The target is a nitroreductase family deazaflavin-dependent oxidoreductase from Acidimicrobiaceae bacterium.

Target sequence: MPEEHPLHGNPTLLVTMTGAKSGRTLTSPLSYTPDGDAFIVMASAGGSPTLPAWAHNLRAHPEITLEVGAETFPAHAVETVGPDRDRAFELMTSSLPRFADYQASVERLIPLFRLHRR

Starting nanobody binder, numbered sequentially along the chain: QVKLEESGGGLVQAGGSLRLSCAASERLSSYEYMAWFRQAPGAEREFVAVITWYEGRAYYADSVKGRFTISRDNAKVTVYLQMNNLKREDTAVYFCAVVRPRYGAKSVSGVDYWGQGTQVTVSS

All structures and all changes in binding described here are computational predictions, unconfirmed by measurement.

Q: How do the binder mutations Y33→V in CDR1 and W53→H in CDR2 affect the starting design?

A: The modelled interface improves, and this variant becomes the baseline. V33 keeps the tyrosine's packing against target A104 but gives up its contacts with target A100 and D101. H53 makes a backbone hydrogen bond to D101, which the tryptophan only grazed. Elsewhere, binder R100 gains hydrogen bonds to target T93 and S94, while binder E55 loses its bond to D101. Smaller side chains may let the loops settle differently, though neither mutation can be credited alone.

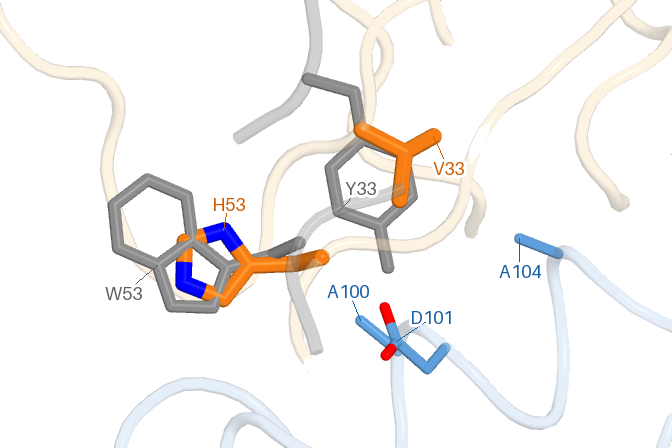
Y33→V and W53→H, with old side chains in gray, new ones in orange and target A100, D101 and A104 in blue. The close-ups each come from a single predicted structure, whose polar contacts are dashed; the text follows the consensus of the predictions, so the two can differ.

Q: What follows from S30→W in CDR1?

A: The mutation is computed to be strongly unfavorable. The serine rests against target P97, whereas the tryptophan variant has no reliable binding position, perhaps because the large ring does not fit.

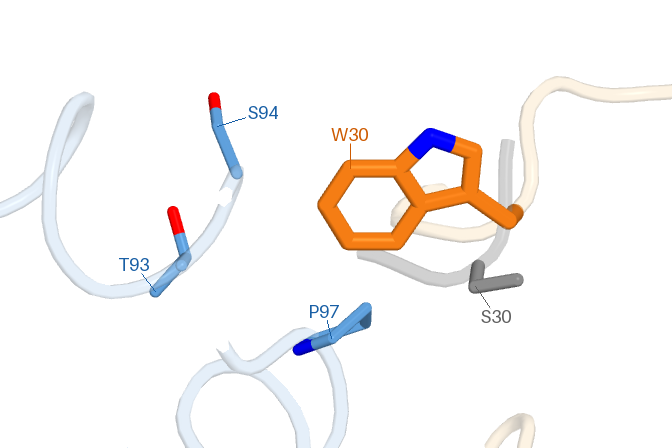
S30→W beside target T93, S94 and P97.

Q: What happens with P101→W and R102→M in CDR3?

A: The modelled interface deteriorates sharply. In the baseline, P101 lies against target A100 and A104, while R102 touches target F89 and makes a backbone hydrogen bond to target R85. The variant cannot be placed with confidence; added bulk and lost charge are both possible causes.

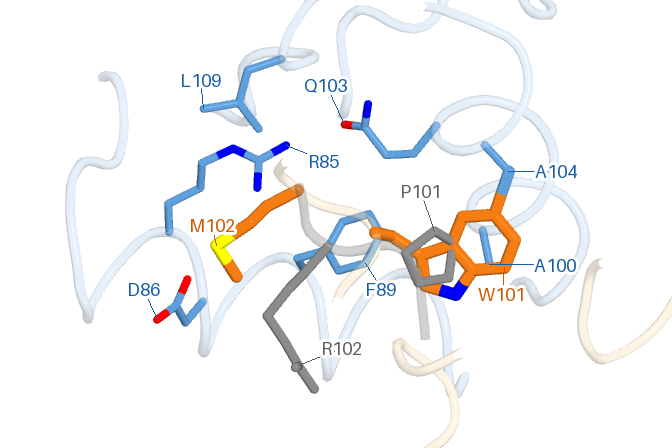
P101→W and R102→M near target R85, F89, A100 and A104.

Q: How does Y31→R in CDR1 fare together with K106→R in CDR3?

A: The pair is computed to be favorable and joins the baseline. R31 retains the tyrosine's packing against target T93, S94 and P97, adding a hydrogen bond to S94 and a salt bridge to target E90. Binder R100 also trades its earlier E90 contacts for a salt bridge. R106 packs and pairs with target E107 just as the lysine did. The contacts suggest that a long, positive side chain at 31 suits this acidic helix, but that mutation is not tested alone.

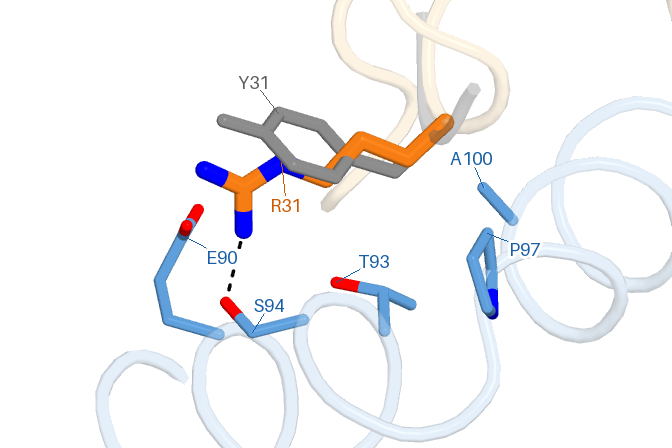
Y31→R beside target E90, T93, S94 and P97.

Q: What do Y103→E and G104→D do in CDR3?

A: They are computed to be highly unfavorable. Y103 packs against and hydrogen-bonds to target D86, and G104 skims target Q103. The variant has no dependable arrangement on the target, plausibly because the new carboxylates are repelled by an already acidic surface.

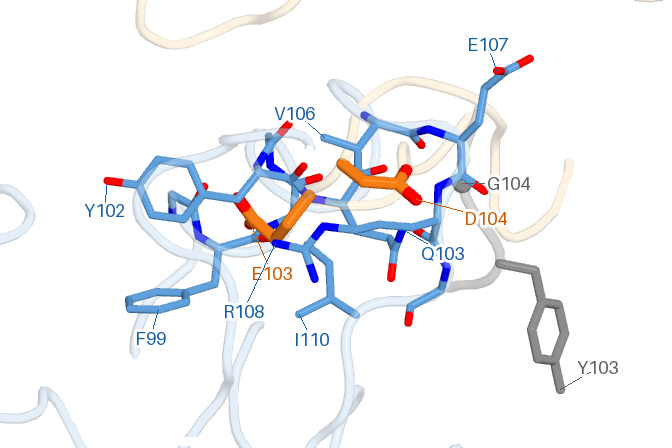
Y103→E and G104→D overlaid on the baseline's pose, near target Q103, E107, R108 and L109.

Q: What results from H53→W in CDR2 with P101→Y in CDR3?

A: The modelled interface deteriorates greatly. The baseline has H53's backbone hydrogen bond to target D101 and P101's packing against target A100 and A104, but the variant's placement is too uncertain for comparison. Either larger ring might crowd this helix.

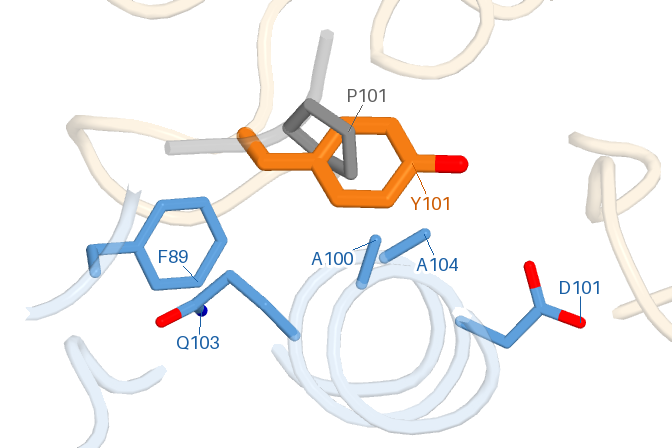
P101→Y near target F89, A100 and A104.

Q: How does the design respond to R102→H and G104→Y in CDR3?

A: The combination is computed to be very unfavorable, and no trustworthy complex emerges. R102 forms a salt bridge with target E90 and lies against target D86 and F89, which a shorter, mostly neutral histidine is unlikely to reproduce. Tyrosine also adds bulk where glycine only brushes target Q103.

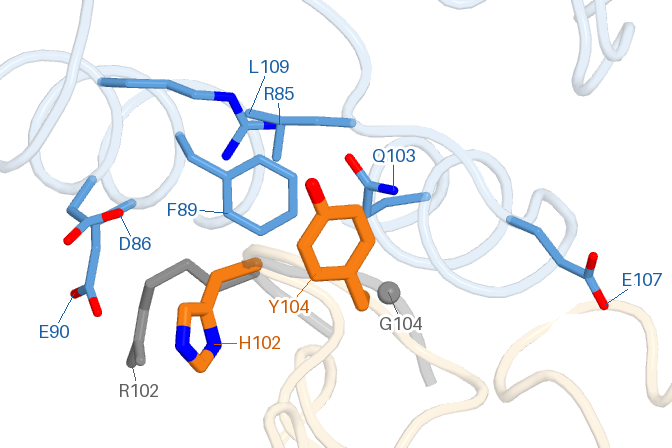
R102→H and G104→Y near target D86, F89, E90 and Q103.

Q: What is the effect of Y54→W and Y59→N in CDR2?

A: The modelled interface is essentially unchanged, so the baseline stands. W54 covers target P97, R98 and D101 as the tyrosine did and keeps the backbone hydrogen bond to D101. N59 still touches target S105. New hydrogen bonds from binder E55 to target D101 and binder R57 to target G46 bring no clear net benefit.

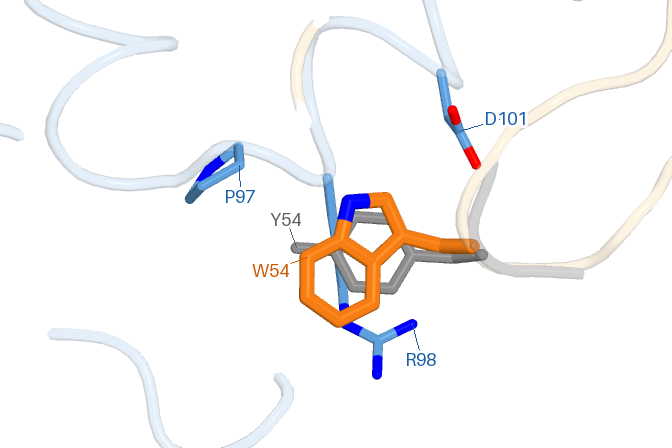
Y54→W beside target P97, R98 and D101.

Q: What comes of E55→W in CDR2 with P101→M in CDR3?

A: The modelled interface deteriorates markedly. Where glutamate made only glancing contact, W55 reaches target E4, R98, D101 and Y102, and M101 keeps the proline's partners, target A100 and A104. However, binder R31 loses packing against target S94 and P97, and binder V33 parts from A104. The new contacts may come at the expense of CDR1's fit.

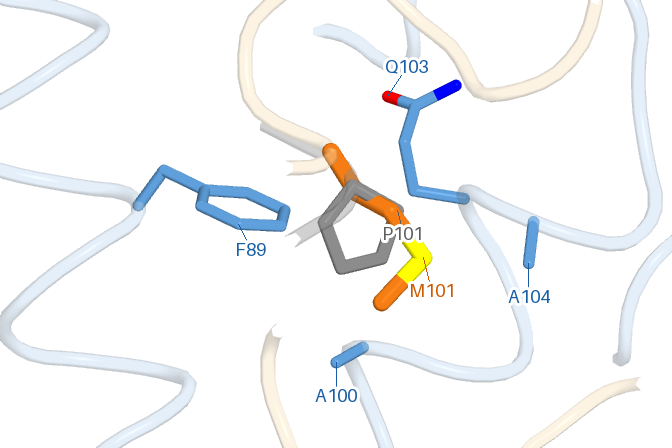
P101→M near target F89, A100, Q103 and A104.

Q: How do R31→N in CDR1 and A105→N in CDR3 compare with the baseline?

A: Together they are computed to be strongly unfavorable. N31 still touches target T93 and P97 but lacks the salt bridge to target E90 and the contacts with target S94. N105 supplements the alanine's packing with hydrogen bonds to the backbone of target A104 and V106. Losing arginine's reach and charge probably outweighs that gain.

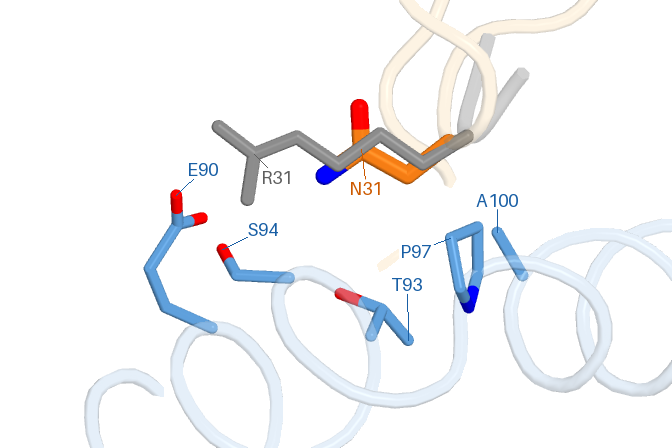
R31→N beside target E90, T93, S94 and P97.

Q: What happens when CDR3 carries R102→N and Y103→S?

A: The modelled interface deteriorates substantially. N102 preserves the contacts with target R85 and F89 but not the salt bridge to target E90, and S103 merely grazes target L109. Neither engages target D86 any longer, and binder R106 loses its salt bridge to target E107. The shorter side chains seem to leave the acidic surface poorly matched.

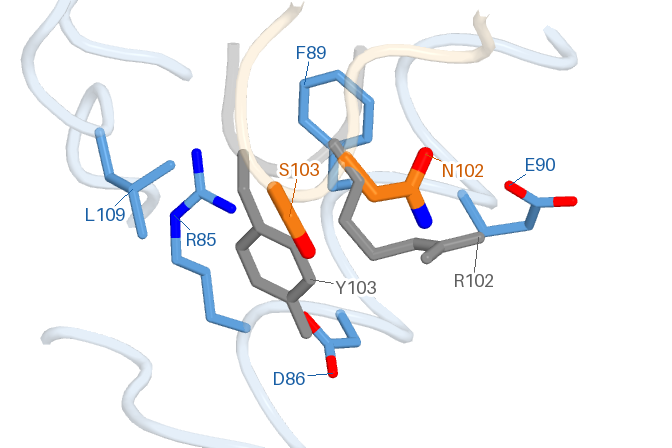
R102→N and Y103→S near target R85, D86, F89 and E90.

Q: What about R100→G with R102→D, also in CDR3?

A: This variant is computed to be highly unfavorable and finds no convincing position on the target. Both arginines form salt bridges with target E90 in the baseline. Glycine cannot do so, and aspartate would be expected to repel the glutamate.

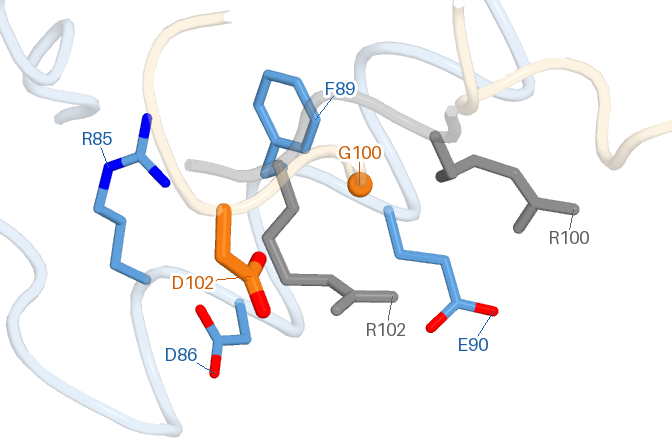
R100→G and R102→D near target R85, D86, F89 and E90.

Q: How does H53→W in CDR2 fare alongside R106→G in CDR3?

A: The modelled interface deteriorates severely. W53 keeps the backbone hydrogen bond to target D101, but G106 gives up the packing and salt bridge with target E107, and binder R100 no longer pairs with target E90. New hydrogen bonds, including one from binder Y59 to E107, apparently cannot compensate.

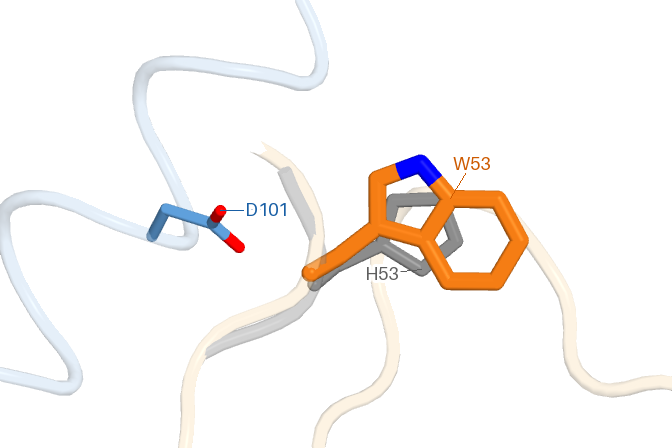
H53→W beside target D101.

Q: And if H53→W is combined with R106→F?

A: The result is computed to be very unfavorable. W53 again keeps its backbone bond, while F106 lies against target S105, V106 and E107 without a salt bridge. Aromatic packing may be a poor substitute for charge here, although the tryptophan could share responsibility.

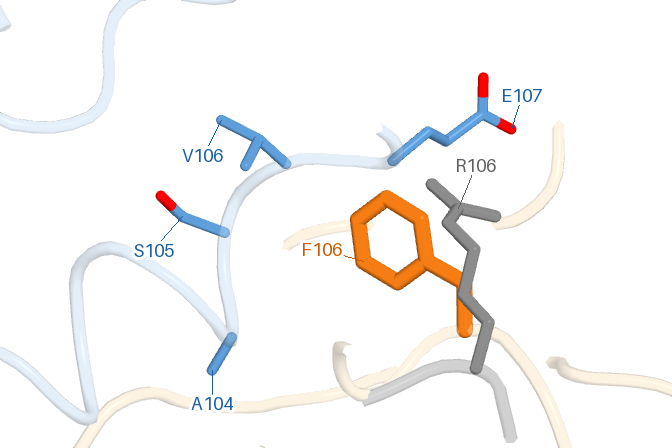
R106→F near target S105, V106 and E107.

Q: What does T52→F in CDR2 do on its own?

A: The modelled interface deteriorates sharply. Threonine sits against target D101, whereas the phenylalanine variant cannot be positioned reliably. A large nonpolar ring probably fits badly beside this aspartate.

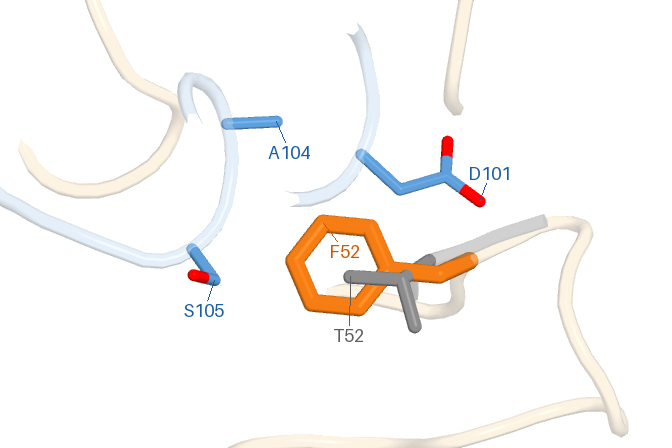
T52→F near target D101, A104 and S105.

Q: What results from Y59→F in CDR2 with G104→F in CDR3?

A: The pair is computed to be strongly unfavorable. F59 stays against target S105, and F104 reaches target E107, R108 and L109, where glycine had little contact. Binder R100, though, loses its salt bridge to target E90. Replacing the flexible glycine may distort CDR3, but the contacts only partly explain so large a change.

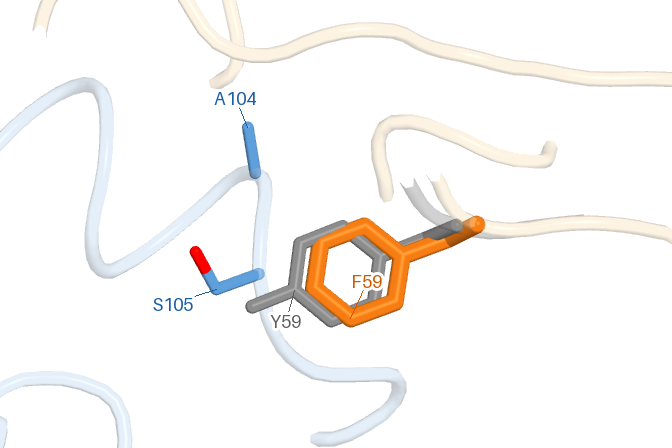
Y59→F beside target A104 and S105.

Q: How does G110→S in CDR3 affect the design?

A: The modelled interface improves, and the mutation enters the baseline. Neither glycine nor serine makes lasting contact with the target, though binder S30 regains its packing against target P97. An effect on loop shape is possible; direct contacts do not explain the gain.

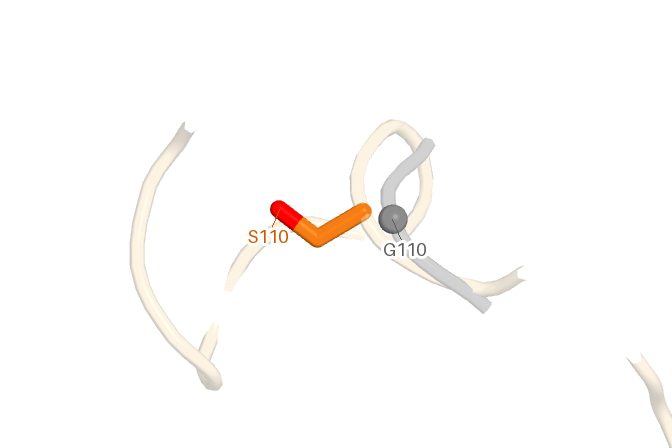
G110→S, with no target residue close enough to be drawn.

The best design overall carries Y31→R, Y33→V, W53→H, K106→R and G110→S. Its interface is confidently modelled and is computed to be far more favorable than that of the starting design.

Final sequence: QVKLEESGGGLVQAGGSLRLSCAASERLSSREVMAWFRQAPGAEREFVAVITHYEGRAYYADSVKGRFTISRDNAKVTVYLQMNNLKREDTAVYFCAVVRPRYGARSVSSVDYWGQGTQVTVSS

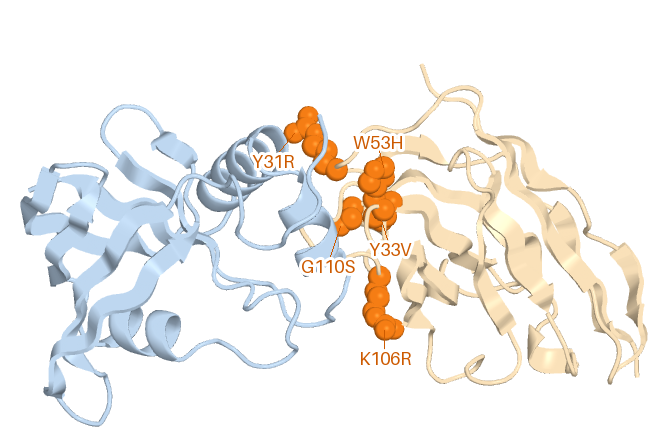
The whole final complex, with the target in pale blue, the binder in pale orange and side chains that differ from the start as orange spheres.

Against this target, the predictions favor long, positively charged side chains facing its acidic residues: binder R31, R100 and R102 around target E90, and binder R106 at target E107, where lysine makes the same contacts. Binder Y103 offers both packing and a hydrogen bond to target D86.

Around target A100, D101 and A104, they favor modestly sized residues, namely binder V33, T52, H53, P101 and A105. An aromatic ring at binder position 54 covers target P97 and R98, with tyrosine and tryptophan both apparently tolerated. Away from the contact surface, serine is preferred to glycine at binder position 110.

The predictions argue against bulky residues at binder positions 30, 52, 101 and 104, new acidic residues in the contacting part of CDR3, and trading salt bridges for extra packing or hydrogen bonds. Only positions 30, 52 and 110 are tested singly, so the other preferences are inferred from paired mutations and modelled contacts.